Engineer: The target, a PadR family transcriptional regulator from Actinomycetota, is: MSNKQSMHMKGYVLQLFADRGPLWTDAVIDAVEAEYGVSGPYWRGTVRLTLVDLYAGGLLSEQEATVDPERTQGEERVLFKYALTDFGRERMAQSGLATNRGGVPA

The starting minibinder is: MSIKEVLFGLQQAKTPQEAAGYLDAIVDFLEAAGQKELAKRVLKIARKLLKEKGTPSPKNRKAYKQLLKDLKEFVKNN

Co-folded model of the target and the binder:
């Protein structure tokens, strides 16, 4: 694994939004945990950091925020609903065009 | 990722929504470090930022500033 693991996660997360539309924090965490085979507060925090960095960078917009104990195991955690922006779609396309590899090697 | 990197993002945040997002991430990293009481304190402030839509009361502004000082000290010592 290269020292660009955070770049891989950002790409994976952006693709989730492209494929699924708007998503809440907990749905993104669930998807990352399943895809990467990870769990625990370190990885949950890593996903939250990834999301807020993408939001701060303009690749995601924030549609809603709420506190929902039912979705956070009785904790009063914040959940954010994000959506991919037009700028985010452009950055994803530029990355795909920039590689121009005709597909993903195994 | 370390709490140090999240704190850097928090200090650069331009809106309360950005700040709340970074604080929310800090909650998890503090839990991972076994700092449950500090994590609870951070979470309370994140929720207040969202409720006040970025114009915190004088009390909440003071609490936020003190929290930032304590987080910086935690990072310096860990």

Where do they meet?

Analyst: The binder's second helix lies along a target helix spanning P41 to A56, while its third reaches the target's E75 to V78 loop and neighbouring strands. All structures and outcomes here are computed, and none is measured. Replacements are always in the binder, and the residues they contact are the target's.

Engineer: Taking the start as the parent, what about M1→R + Y22→W + V27→A + L50→Y?

Analyst: M1 touches Y42 and L49, and Y22 lies against L49 and V52, hydrogen bonding to D53. V27 meets R77, and L50 covers A65, V78 and F80. Predicted binding is much weaker. R1 finds no lasting partner, W22 lacks the hydrogen bond, A27 hardly reaches R77 and Y50 loses F80. Any of these losses could contribute.

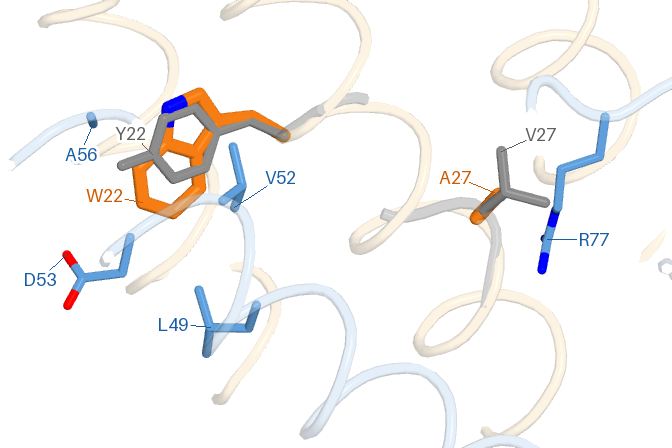
Y22→W and V27→A near target L49, V52, D53 and R77, with old side chains gray, new ones orange and target residues blue. Throughout, dashed lines are the polar contacts of just the one model drawn; the discussion ignores those that don't recur across predictions.

Engineer: And E18→R + A32→Y + R47→K + L50→M?

Analyst: E18 rests on Y55 and A56, A32 on P41 and Y42, and L50 on its hydrophobic patch. R47 touches V67 and grips E76 by both charge and backbone. Predicted affinity is lower. R18 gains a salt bridge to E62, but K47 loses V67 and the backbone bond, Y32 loses P41, and M50 trades F80 for T66 and V67. The new charge pair apparently cannot compensate.

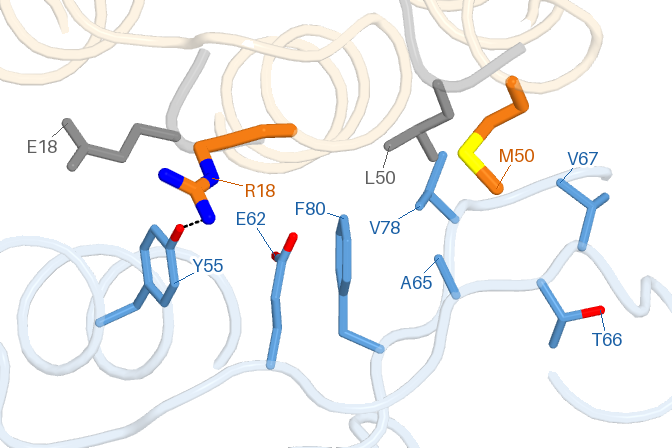
L50→M and E18→R beside target Y55, E62, A65, V67 and V78.

Engineer: What does M1→P + L43→N do?

Analyst: M1 contacts L49 and bonds through its backbone to Y42, while L43 leans on R77. Predicted binding is stronger, and this variant becomes the parent. N43 hydrogen bonds to the backbone of E76, whereas P1 has no stable contact in this model. A small polar side chain may suit that loop, though neither replacement is tested alone.

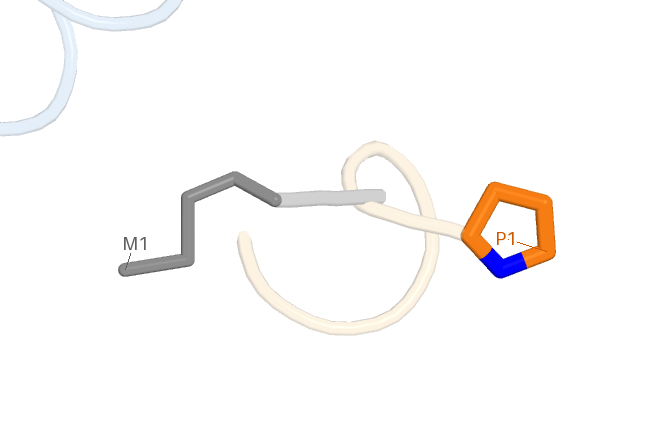
M1→P, with the old binder laid onto the new pose and no target residue near enough to draw.

Engineer: How about Q17→S + A20→I + V27→T + F29→L?

Analyst: Q17 touches Y55 and E62, A20 only grazes F80, V27 meets R77, and F29 sits on Y42 and G45. Predicted affinity is higher, so all four enter the parent. S17 hydrogen bonds to E62 and touches Y55 and F80, I20 covers V78 and F80, and T27 and L29 keep the old partners. Fuller hydrophobic packing and the new bond plausibly help. In this parent, P1 also settles against Y42, T46 and L49.

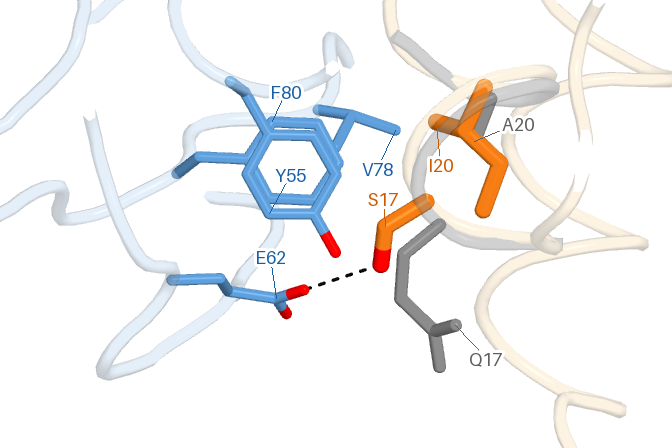
Q17→S and A20→I with target Y55, E62, V78 and F80.

Engineer: What happens with I20→V + A25→P + L29→V + A46→N?

Analyst: I20 covers V78 and F80, A25 nestles against R48 and L49, L29 meets Y42 and G45, and A46 skims V78. The variant has far lower predicted affinity. V20 and N46 make similar contacts and P25 adds G45, but V29 disengages. Proline lacks a backbone hydrogen bond donor, so it may also distort the second helix.

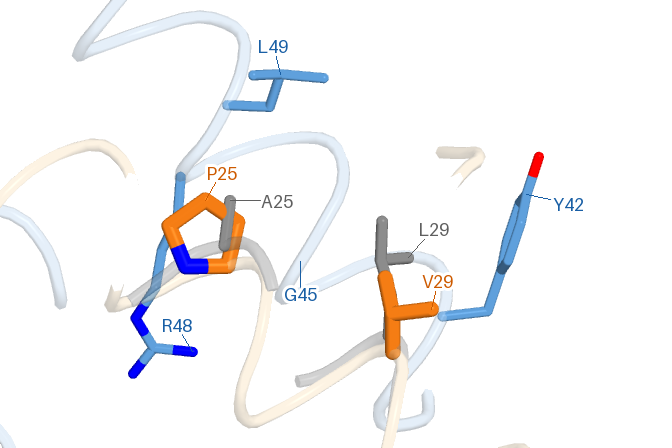
A25→P and L29→V facing target Y42, G45, R48 and L49.

Engineer: And G21→A + E31→Y?

Analyst: G21 scarcely reaches V52 and F80, and E31 touches P41 near the similarly charged E75. Predicted binding is essentially unchanged, and the parent stays. A21 now meets both neighbours, and Y31 hydrogen bonds to E75. Those gains may be offset, since binder S17 loses F80 and binder D28 loses its bond to the G45 backbone.

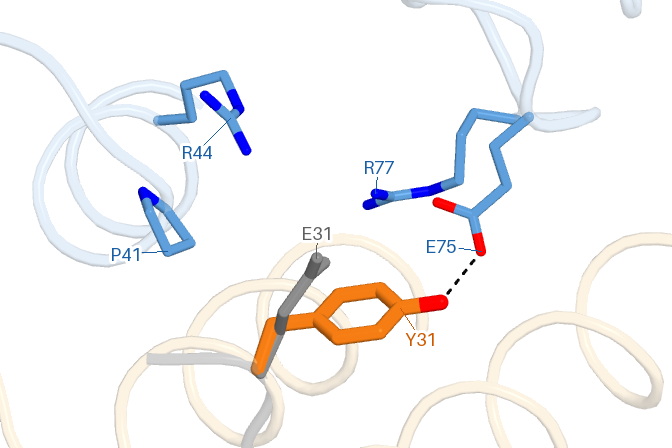
E31→Y among target P41, R44, E75 and R77.

Engineer: What of P1→I + L29→D + E31→D + L50→V?

Analyst: P1 lies on Y42, T46 and L49, L29 on Y42 and G45, E31 on P41, and L50 on A65 and V78. Here predicted binding is much weaker. V50 keeps both partners, but I1 comes away and the aspartates only brush the target. Swapping leucine for a short, charged residue probably leaves Y42 poorly covered.

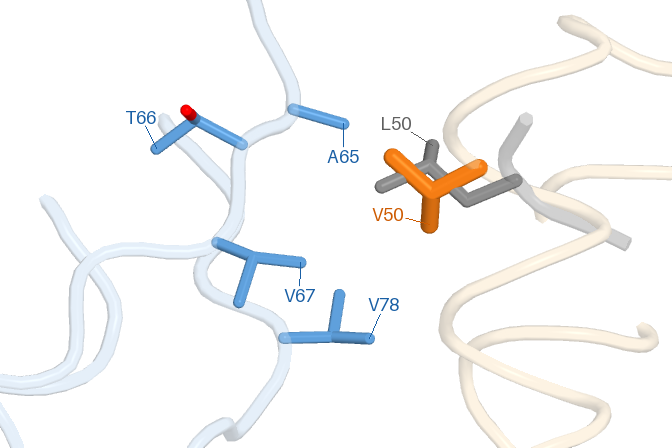
L50→V beside target A65, T66, V67 and V78.

Engineer: How does P1→M + V42→S fare?

Analyst: P1 touches Y42, T46 and L49, while binder V42, in the third helix, has no regular partner. Predicted affinity stays about level, so neither is adopted. Both new residues lack persistent contacts, suggesting that the proline's packing is dispensable.

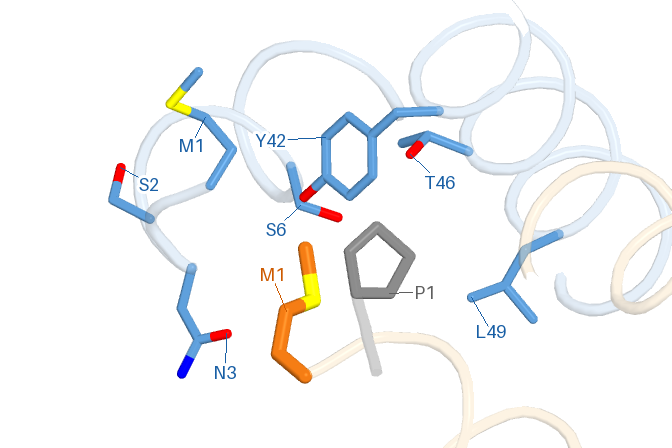
P1→M with target Y42, T46, L49 and residues at the target's N-terminus.

Engineer: And P1→S + Y22→V + D24→W + A32→I?

Analyst: Besides P1's contacts, Y22 holds L49, V52 and D53. D24 lies against R48 and bonds through its backbone to R77, and A32 meets P41 and Y42. Predicted binding is far weaker. No reliable pose emerges, so contacts cannot explain the result. Removing tyrosine's hydrogen bond and placing tryptophan between arginines are both suspects.

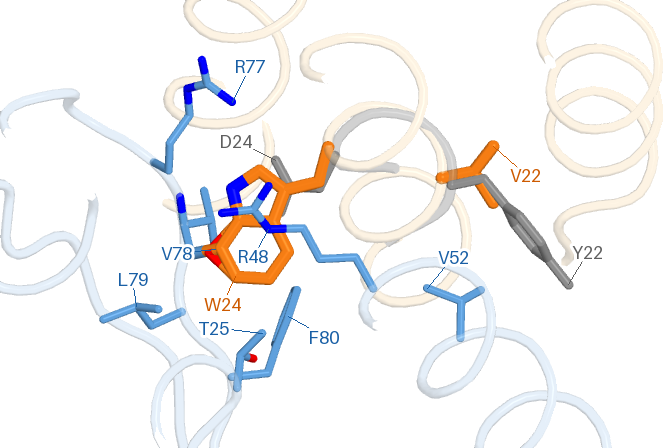
D24→W and Y22→V with target R48, V52, R77, V78 and F80.

Engineer: What about D24→L + A25→Q?

Analyst: Both old residues touch R48, with D24 also bonding to R77 and A25 meeting L49. The pair gives much lower predicted affinity. L24 contacts R48, R77 and V78 without the hydrogen bond, and Q25 retains only L49. Binder D28 also loses R44 and its bond to G45. Lost negative charge or crowding at position 25 could be responsible.

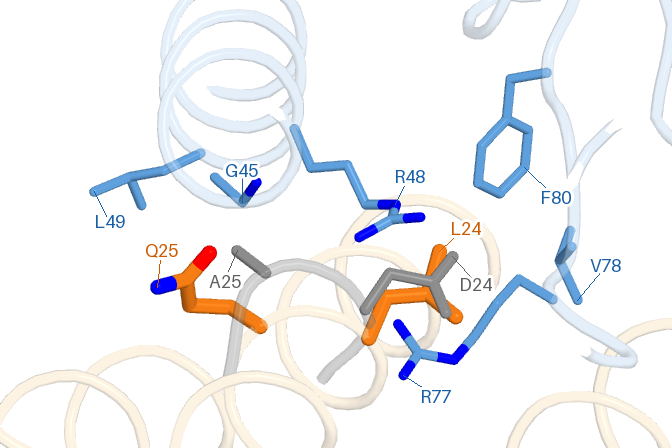
D24→L and A25→Q near target G45, R48, L49, R77 and V78.

Engineer: What comes of I20→K + N43→E?

Analyst: I20 covers V78 and F80, and N43 bonds to the E76 backbone. Binding is predicted to be much weaker. K20 just grazes F80. E43 keeps its bond, but binder R47 loses V67 and its own bond to that backbone. Lysine probably suits the hydrophobic patch poorly, and glutamate may repel E76.

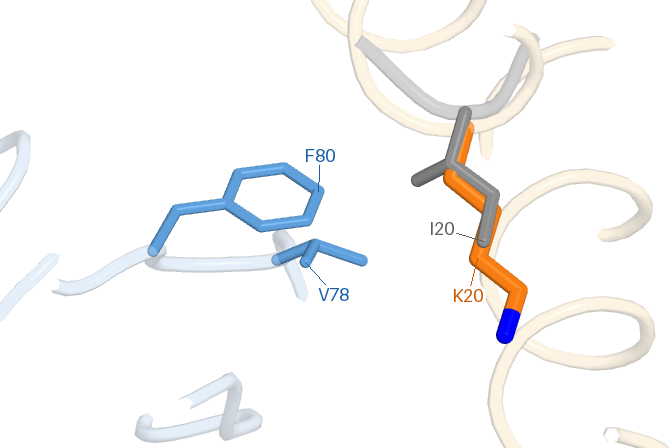
I20→K beside target V78 and F80.

Engineer: And D24→E + L29→I?

Analyst: D24 engages R48 and R77, and L29 rests on Y42 and G45. Predicted affinity is comparable, and the parent is retained. E24 adds a salt bridge to R77 and a bond to the V78 backbone, while I29 keeps both partners. Preserving the chemistry seems tolerated, though the extra bonds bring no evident gain.

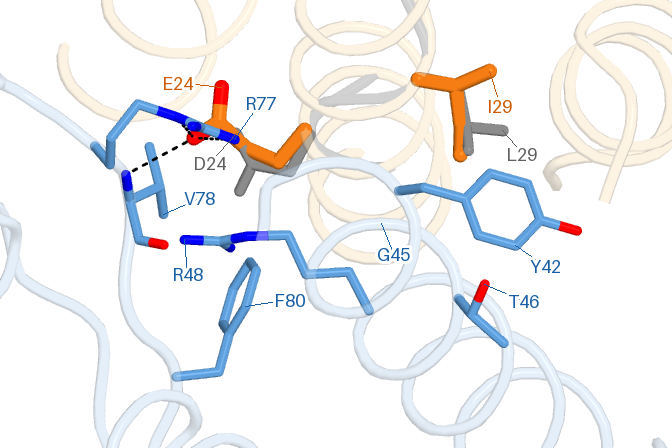
D24→E and L29→I with target Y42, G45, R48, R77 and V78.

Engineer: How about E18→K + A25→H?

Analyst: E18 lies on Y55 and A56, and A25 on R48 and L49. The result is far weaker predicted binding. K18 keeps its partners, while H25 bonds to the G45 backbone but loses R48. Binder V6 leaves L49, and P1 leaves Y42 and T46. The ring may wedge the helices apart, although the charge reversal could also matter.

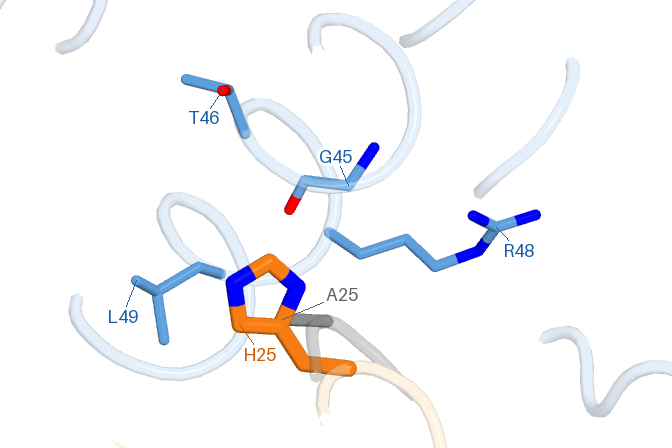
A25→H facing target G45, T46, R48 and L49.

Engineer: What does S17→R + G21→A + T27→A + L29→Q give?

Analyst: S17 meets Y55, F80 and E62, G21 skims V52 and F80, T27 touches R77, and L29 contacts Y42 and G45. Predicted affinity is lower. R17 forms a salt bridge with E62 but abandons both aromatic rings. A21 packs closer, A27 nearly loses R77, and Q29 bonds to the Y42 backbone but leaves G45. The lost packing seems to outweigh the gains.

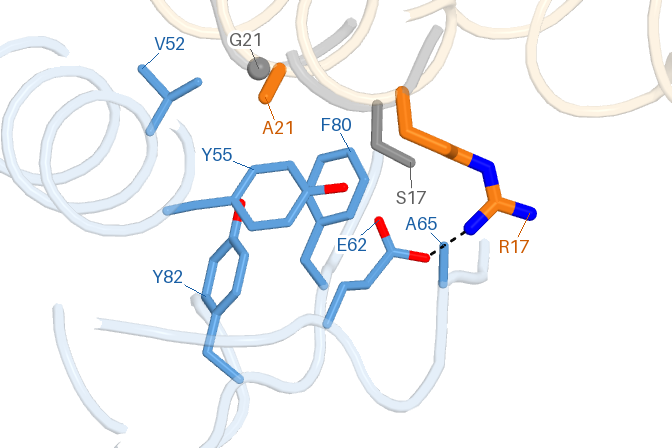
S17→R and G21→A near target V52, Y55, E62 and F80.

Engineer: And T27→E + D28→I + A32→W + L50→I?

Analyst: T27 touches R77. D28 forms salt bridges with R48 and R77, contacts R44 and bonds to the G45 backbone. A32 meets P41 and Y42, and L50 meets A65 and V78. Predicted binding is much weaker. E27 pairs with R77 and W32 keeps its partners, but I28 makes none of aspartate's polar bonds, I50 loses A65, and binder D24 releases both arginines. Dismantling that polar network is a likely cause.

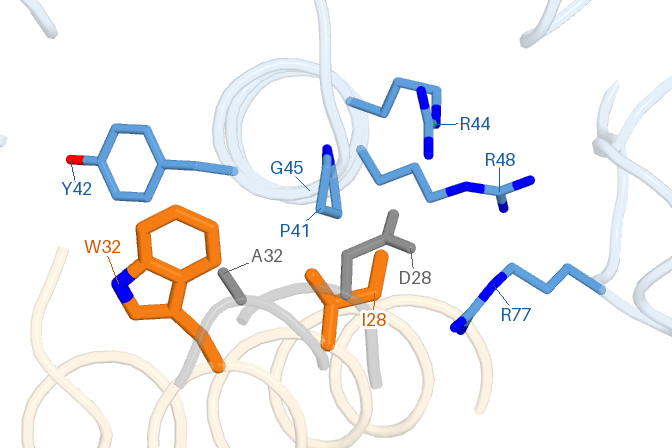
D28→I and A32→W with target P41, Y42, G45, R48 and R77.

Engineer: What about E18→N + A25→V + L29→I + A46→P?

Analyst: E18 touches Y55 and A56, A25 touches R48 and L49, L29 meets Y42 and G45, and A46 grazes V78. Predicted affinity is far lower. N18 loses A56, V25 keeps its partners, P46 remains marginal and I29 disengages. Since I29 is tolerated alongside E24, the likelier causes include branching at position 25 and proline within the third helix.

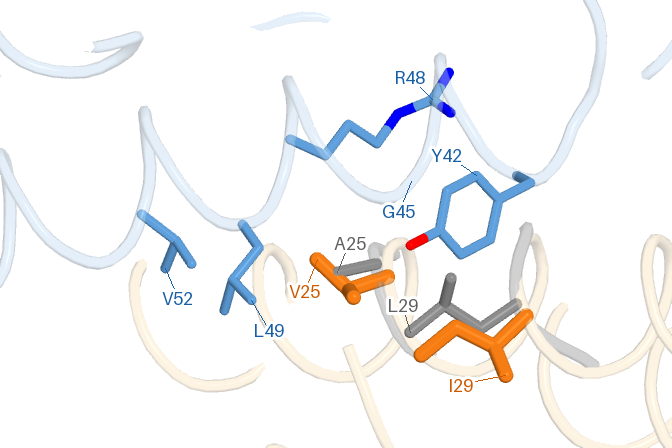
A25→V and L29→I against target Y42, G45, R48, L49 and V52.

Engineer: Which design comes out best overall?

Analyst: The parent carrying M1→P + Q17→S + A20→I + V27→T + F29→L + L43→N. Its modelled interface is confident, and its predicted binding is much stronger than the start's. Its sequence is: PSIKEVLFGLQQAKTPSEAIGYLDAITDLLEAAGQKELAKRVNKIARKLLKEKGTPSPKNRKAYKQLLKDLKEFVKNN

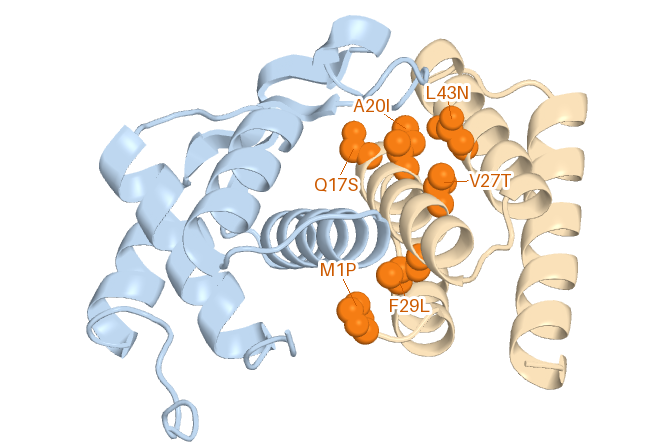
The final complex, with the target pale blue, the binder pale orange and side chains differing from the start as orange spheres.

Engineer: So what does this target want from a binder?

Analyst: The predictions favor a closely fitting second helix, with the caveat that every variant combines replacements. Binder positions 20 and 29 suit leucine- or isoleucine-sized hydrophobes, against V78 and F80 and against Y42 and G45 respectively. Alanine suits 25 and 32, and tyrosine at 22 supplies both packing and a bond to D53. Acidic residues at 24 and 28 face R48 and R77, while serine at 17 reaches E62 and threonine at 27 touches R77. In the third helix, N43 and R47 hold E76, and L50 covers A65 and V78.

The predictions argue against enlarging position 25, putting charge at 20 or 29, removing the acids at 24 and 28, or placing proline inside either helix. They also give little reason to trade existing packing for an extra salt bridge.